# A nanobody against a HAD family phosphatase

The nanobody covered a surface near the C-terminal end of a HAD family phosphatase from the Bacteroidota/Chlorobiota group, where strands, flanking helices and an N-terminal loop lay close together.

Target sequence: MERLTNNDVTVILFDLGRVLMHIDFDAFPNKLGLTTKEQRAPYEMGVKKINLLYECGKMTTKEFLDALHPLFDGRFTREQILDAYDSIIVEDNQDIIPFVHSVREKYTIAILSNTSPSHWKKVLRVSSVVRLFSHTFTSFQLGAMKPSSVVYKEVCKSLNVKPHEIIFIDDLKENIDGAVASGMRGLVYNNIEQLKII

Starting nanobody: EVQLVESGGGQVETGGSLRLSCQASGSLSSFFNLAWFRQRPGKEREFVATILIRTSETTYGSSVKGRFTISRDNAKSTVYLQMNSLKPEDTAVYYCYALYPRGDSWGQGTQVTVSS

This is the structural model for those sequences.
Amino acid sequence: MERLTNNDVTVILFDLGRVLMHIDFDAFPNKLGLTTKEQRAPYEMGVKKINLLYECGKMTTKEFLDALHPLFDGRFTREQILDAYDSIIVEDNQDIIPFVHSVREKYTIAILSNTSPSHWKKVLRVSSVVRLFSHTFTSFQLGAMKPSSVVYKEVCKSLNVKPHEIIFIDDLKENIDGAVASGMRGLVYNNIEQLKII
Amino acid sequence: EVQLVESGGGQVETGGSLRLSCQASGSLSSFFNLAWFRQRPGKEREFVATILIRTSETTYGSSVKGRFTISRDNAKSTVYLQMNSLKPEDTAVYYCYALYPRGDSWGQGTQVTVSS
Repeated sequence: MERLTNNDVTVILFDLGRVLMHIDFDAFPNKLGLTTKEQRAPYEMGVKKINLLYECGKMTTKEFLDALHPLFDGRFTREQILDAYDSIIVEDNQDIIPFVHSVREKYTIAILSNTSPSHWKKVLRVSSVVRLFSHTFTSFQLGAMKPSSVVYKEVCKSLNVKPHEIIFIDDLKENIDGAVASGMRGLVYNNIEQLKII
Repeated sequence: EVQLVESGGGQVETGGSLRLSCQASGSLSSFFNLAWFRQRPGKEREFVATILIRTSETTYGSSVKGRFTISRDNAKSTVYLQMNSLKPEDTAVYYCYALYPRGDSWGQGTQVTVSS
């Protein structure tokens, strides 16, 4: 191989949620009995802010629960909160599994996920597809999240590849736009038909 | 950024053939692939065929395999879709697609109509 050109793809990089795994964001409030918009509204902004810190690696799981517990006015135990929070992680996306097996024979496969320590622990416990990956990049370990250029640069550095060698598959356009701005190729994932070009 | 322009669509009778072309606005050297998708009336867009630029490896959707052939001409920055043994269910708008560094592109589409 004389010179790597712009068409030299060596890595397929996958998002986790709604790509490799089914997730249900409503499961968290629903399992706490907060099933309507009115029931959720008092907590929504506080939960969002605390979860952002947790997903960026700014909190341990204990600190996360210690912050959420008083936010809910003592209505739920830390154990109830964590169980409900982890219920967001559902199961493998069966549709993508044959594709992952196919591409791992020809490409290095890796995960780039905005996720938290607790969710990641559950993913490792329940997922069969995630176990196929030896290269995983999570926001809480990186201290930064998609679509920040930091995460894409760190993936390239850790894998010792240039951005143009990567096809990134993520369901969120903003994450793909960030990757593309960093020089990667990107696919906004909606269904398995799109991946057949690979 | 990259422009893709399809041509070669039209009307043809069942059992007939058409050849679609898609010309890219620049060199194919940076492209991962060139591909065809189609959108049949009332259906979502579906994969038809792809050719990988580096290896020339081709892949086909199950409904067209054996009847359609994708090929390319690097000098003309063009991909072709040879469609043989056409059926009424092949009636669709056919879109060219390319994936390359920093982006992807869709053509505007060309109509193929297969009459009974």

All structures and binding effects here were computed, and none has been tested by experiment. Numbering runs sequentially along each chain rather than following an antibody scheme. Each mutant of the binder was made from, and compared with, the best design so far, called the template.

## CDR3 and CDR1 beside the target's strands

R102S, in CDR3, sent computed binding sharply down. The arginine had made a backbone-to-backbone hydrogen bond with target M184, and the mutant had no reliable pose. Serine could make the same bond, so that contact did not explain the loss.

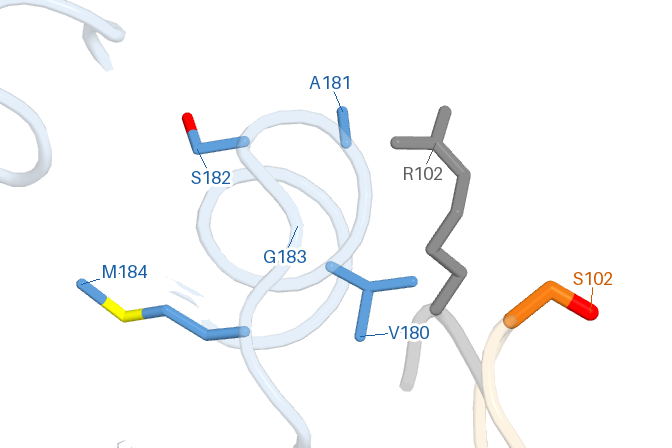
R102S near target V180, G183 and M184, with the old side chain gray, the new one orange and target residues blue. The close-ups each come from a single predicted structure, whose polar contacts are dashed; the text counts only contacts that most of the models share.

A35G+G103Y was computed to be strongly unfavorable. A35 in CDR1 had only grazed target I197, and G103 in CDR3 had grazed target V180. The model could not place the mutant with confidence, and neither mutation could be singled out.

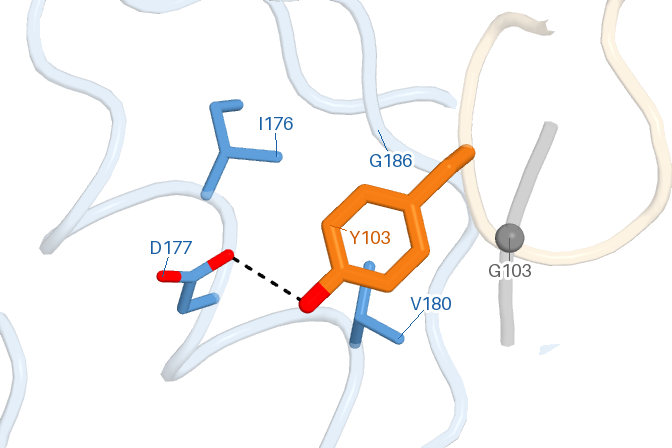
G103Y near target I176, D177 and V180.

F32V+P101N was much less likely to bind, by the model. F32 in CDR1 had nestled against target V9, I167, R185 and I198, while P101 in CDR3 lay against target N6 and R185. No dependable pose remained, perhaps because valine filled less space or asparagine loosened the loop.

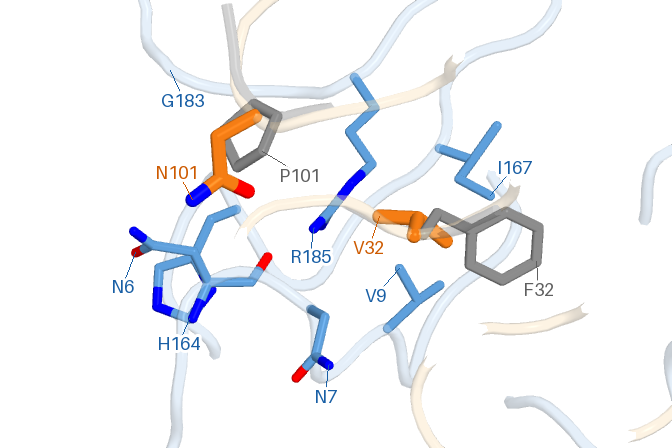
F32V+P101N laid onto the template's pose, near target N6, V9, I167 and R185.

With G103F alone, computed binding went down. Phenylalanine merely brushed target V180, as glycine had, so the ring apparently added bulk without finding a surface to rest on. The starting design remained the template.

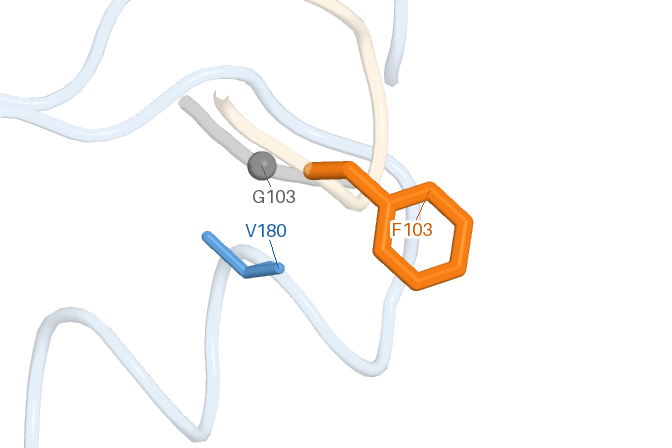
G103F beside target V180.

## CDR2 and the neighboring loops

L52K, in CDR2, sent computed binding sharply up. Leucine had scarcely reached target I197, whereas lysine lay against target I198 and hydrogen-bonded to its backbone. Its long chain and terminal amine probably suited this chain end well enough to outweigh repulsion from nearby target K106. This mutant became the template.

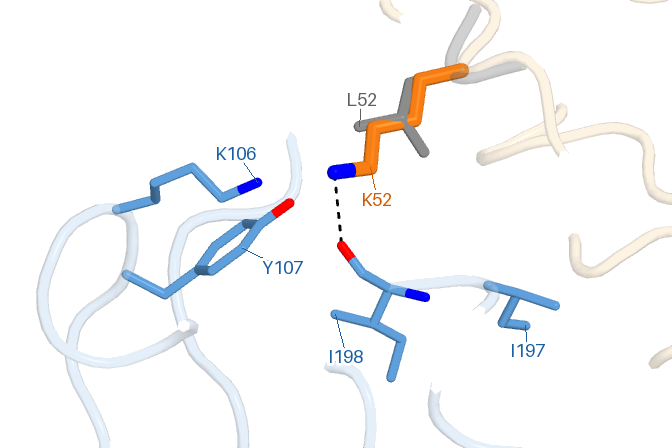
L52K near target K106, I197 and I198.

G103F, now alongside K52, was computed to be strongly unfavorable. The ring rested on target L187 instead of grazing V180, and binder R54 gained contact with target N7. However, binder L99 and P101 left target R185, and R102 lost its backbone bond to target M184. Accommodating the ring seemed to displace CDR3.

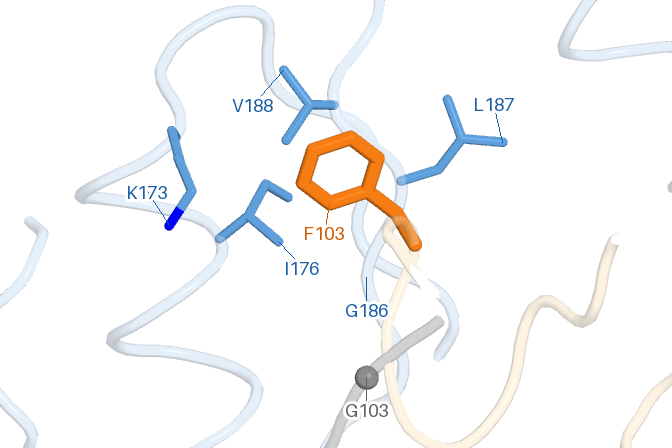
G103F near target I176 and L187, with the old binder laid onto the new pose.

E57D, in CDR2, left computed binding about level, and the template was kept. Glutamate had formed a salt bridge with target K106, while the shorter aspartate made no lasting contact. The bridge probably contributed little, as is common where water competes for charged groups.

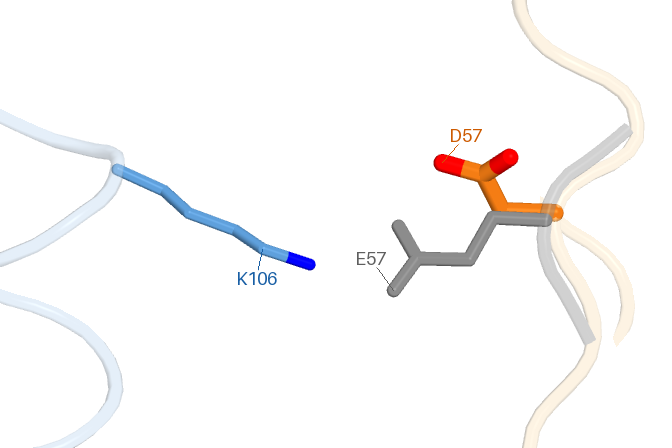
E57D beside target K106.

I53L+R102L was far less likely to bind, by the model. Position 53 in CDR2 only skimmed target N7 with either side chain. R102 had touched target G183 and bonded to the M184 backbone, whereas leucine just grazed target V180. That loss was a plausible cause, though the mutations were not separated.

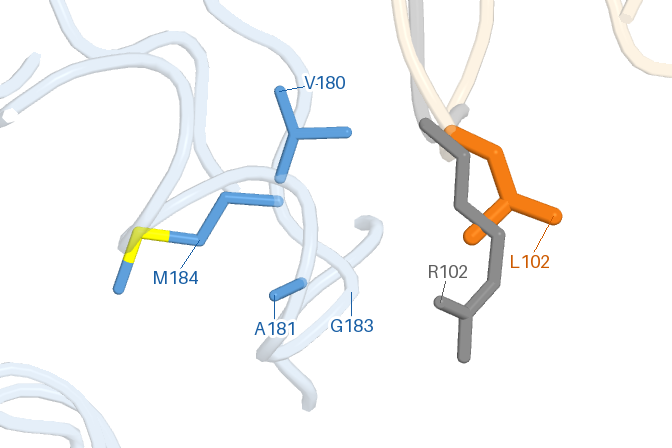
R102L near target V180, G183 and M184.

For F32Y+I53Q, computed binding went far down. F32 had sat among target V9, I167, R185 and I198, with I53 at the fringe near target N7. Both replacements added polarity, but without a trustworthy pose the cause stayed unclear.

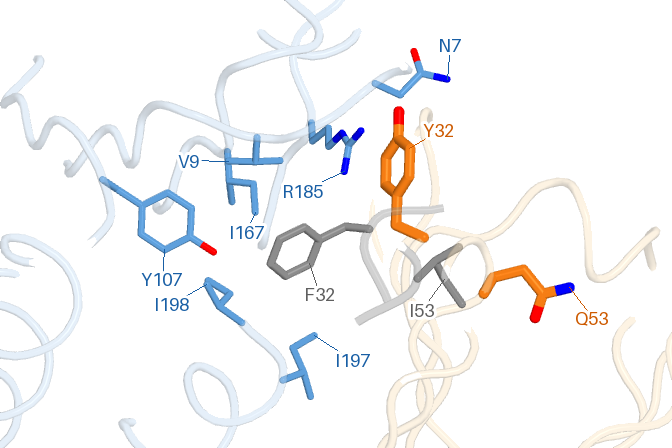
F32Y+I53Q near target N7, V9, I167 and I198.

F32Y+N33H was computed to be highly unfavorable. It altered both the CDR1 phenylalanine and its neighbor, which had leaned on target I197. The pose was again uncertain. Two larger side chains may have crowded the patch, but their effects could not be told apart.

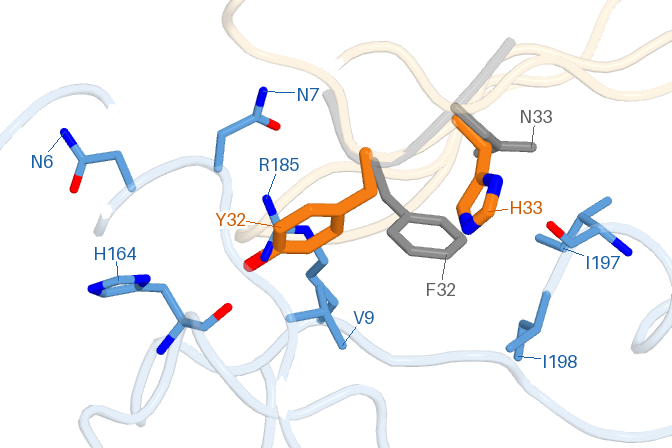
F32Y+N33H laid onto the template's pose, near target V9, R185, I197 and I198.

## The helix beside CDR3 and the patch under CDR1

Y100G+G103F, both in CDR3, raised computed binding. Y100 had hardly touched target R185, whereas G100 hydrogen-bonded to it through the backbone. F103 now lay against target I176, D177 and V180, and binder R102 gained contact with target V180 and a backbone bond to G186. Binder F32 picked up target I197, although F32, L99 and P101 all lost contact with target R185.

Since G103F alone had hurt this same template, glycine at 100 probably let the loop rearrange and seat the ring on the helix. Y100G was never tried alone. The double mutant became the template.

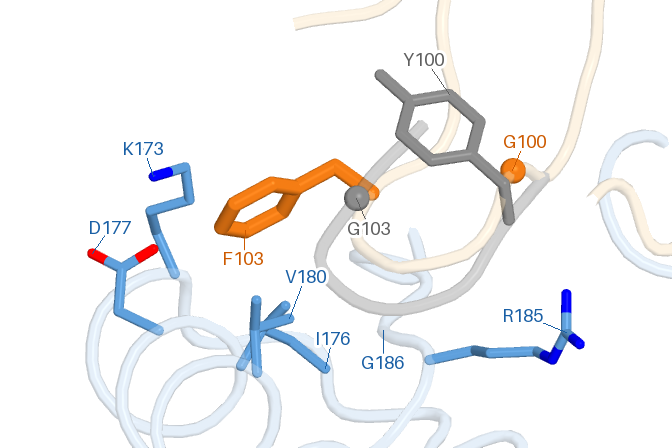
Y100G+G103F near target I176, D177, V180 and R185.

F32Y+Y97F was much less likely to bind, by the model. Y32 kept target V9, I167 and I198 and hydrogen-bonded to target Y107, but lost I197. Position 97 in CDR3 stayed on target I197, while binder F47 left that residue and F103 left target I176. Either mutation could have shifted the fit, although every mutant containing Y32 had fared badly.

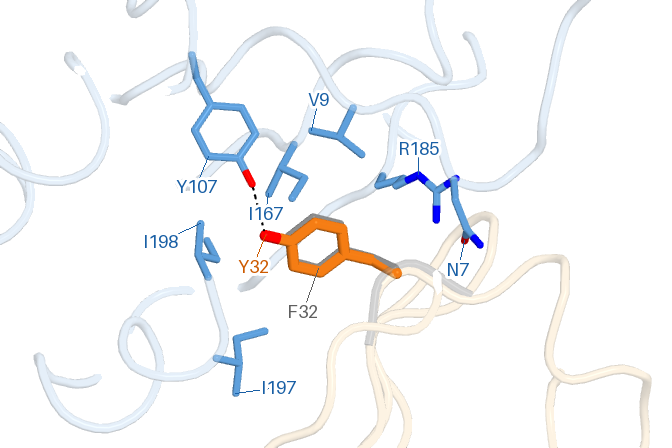
F32Y near target V9, Y107, I167 and I198.

F32R drove computed binding steeply down. Arginine hydrogen-bonded to target N6 and Y107 but gave up the ring's contacts with V9, I167, I197 and I198. The binder's framework residues F37 and F47 also came off target I197. New polar bonds apparently could not replace the hydrophobic fit.

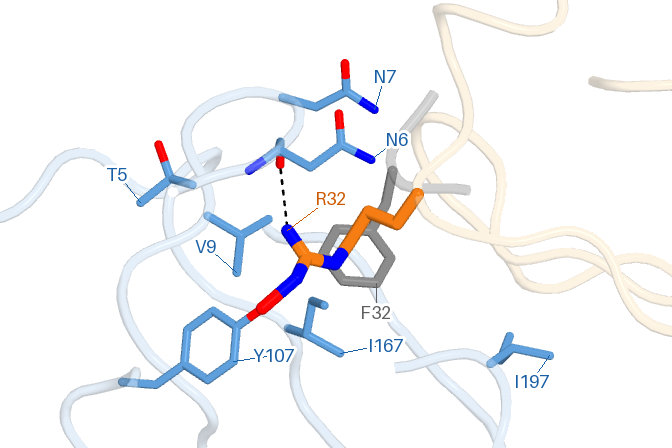
F32R near target N6, V9, Y107 and I167.

F103Y was computed to be favorable. The ring stayed on target I176 and V180 and reached K173, while its new hydroxyl hydrogen-bonded to target D177. Binder Y97 gained a bond to target Q194, and D104 gained a backbone bond to target G186 and contact with L187, though F32, F47 and L99 lost target I197. Tyrosine seemed well matched to a helix face mixing hydrophobic and charged residues, and this mutant became the template.

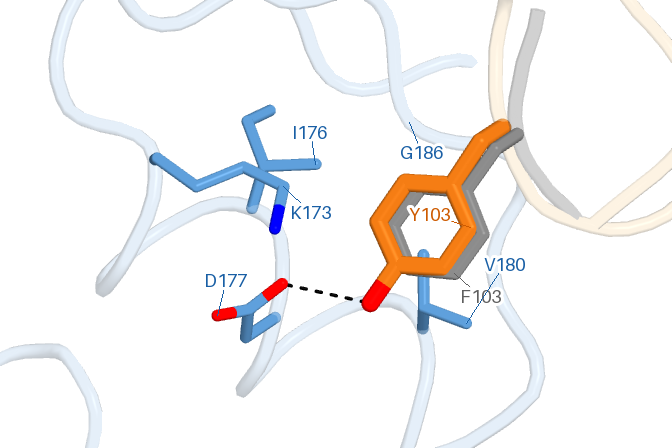
F103Y near target K173, I176, D177 and V180.

## The polar rim and CDR1

With E57R, computed binding hardly moved, so the template stayed. The salt bridge to target K106 disappeared, and arginine found no stable partner. Tolerance of even a charge reversal supported the view that this bridge mattered little.

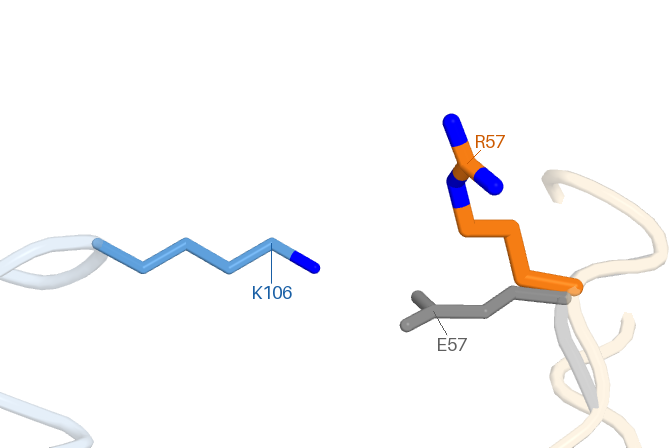
E57R beside target K106.

S30H, in CDR1, was about as likely to bind as the template, by the model, and was not kept. Both residues hydrogen-bonded to target R185 through their backbone, which probably made the side chain unimportant.

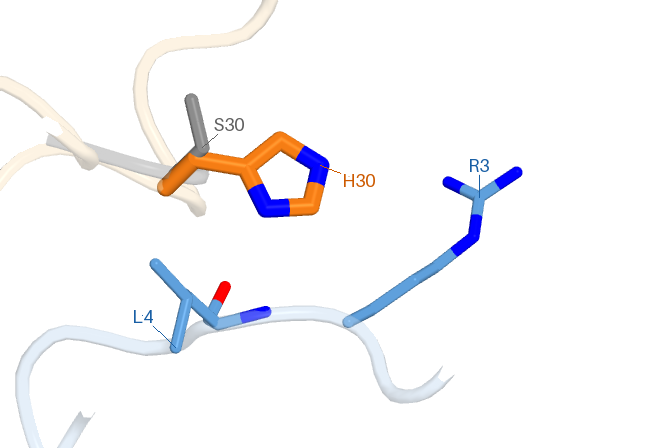
S30H near target R3 and L4.

D104T, in CDR3, was computed to be roughly neutral and was not carried forward. Aspartate had bonded to target Q194 and the backbones of G186 and V188, and had rested on L187. Threonine kept only the L187 contact, while binder S29 gained a backbone bond to target N7. The lost bonds may have added little beyond what water could supply.

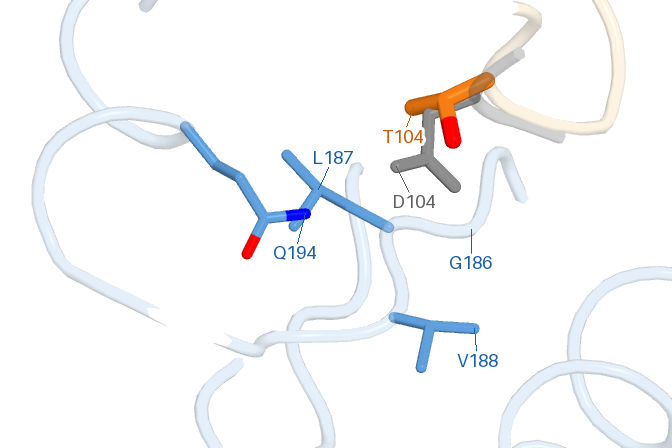
D104T near target G186, L187, V188 and Q194.

F32G made computed binding go far down. Without the ring, contacts with target V9, I167 and I198 vanished, and glycine only brushed target N6. Binder S30 lost target R185 and F37 lost target Q194 and I197, although L99 regained I197. The phenylalanine appeared to anchor its surroundings as well as fill the patch.

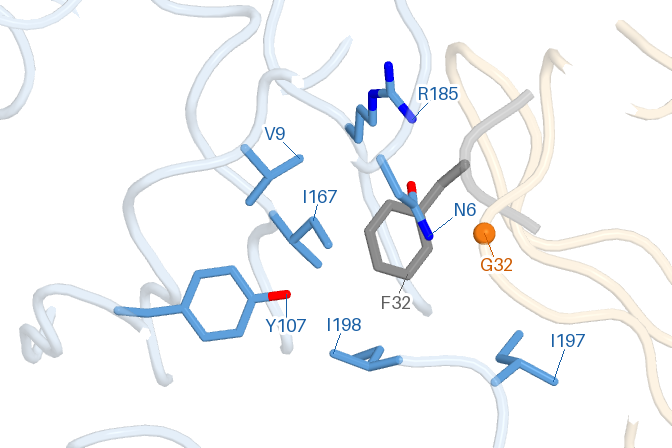
F32G near target N6, V9, I167 and I198.

## The whole interface

The best design carried L52K+Y100G+G103Y. It had a confidently modeled interface and, by the model, was far more likely to bind than the starting nanobody.

Final nanobody: EVQLVESGGGQVETGGSLRLSCQASGSLSSFFNLAWFRQRPGKEREFVATIKIRTSETTYGSSVKGRFTISRDNAKSTVYLQMNSLKPEDTAVYYCYALGPRYDSWGQGTQVTVSS

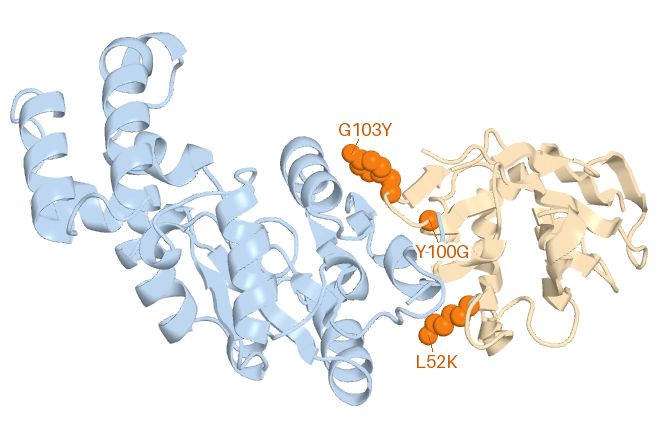
The final complex, with the target pale blue, the binder pale orange and side chains that differ from the start as orange spheres.

The predictions favored phenylalanine at binder position 32, against target V9, I167 and I198, with binder N33, F37, T50 and Y97 gathered around target I197. They favored lysine at 52, reaching the backbone of target I198, although that residue ends the modeled chain and could look different in a longer protein. In CDR3, they favored glycine at 100 together with an aromatic ring at 103, preferably tyrosine, which could both cover target I176 and V180 and bond to D177. Binder R102 was best retained, running along the target's strand at G186.

The changes to avoid were shrinking or charging position 32, placing a ring at 103 while Y100 remained, and replacing R102 with serine. Tyrosine at 32 and leucine at 102 also looked poor, though they were seen only in double mutants. Binder positions 30, 57 and 104 tolerated the substitutions tried, so their side chains appeared to add little to predicted binding.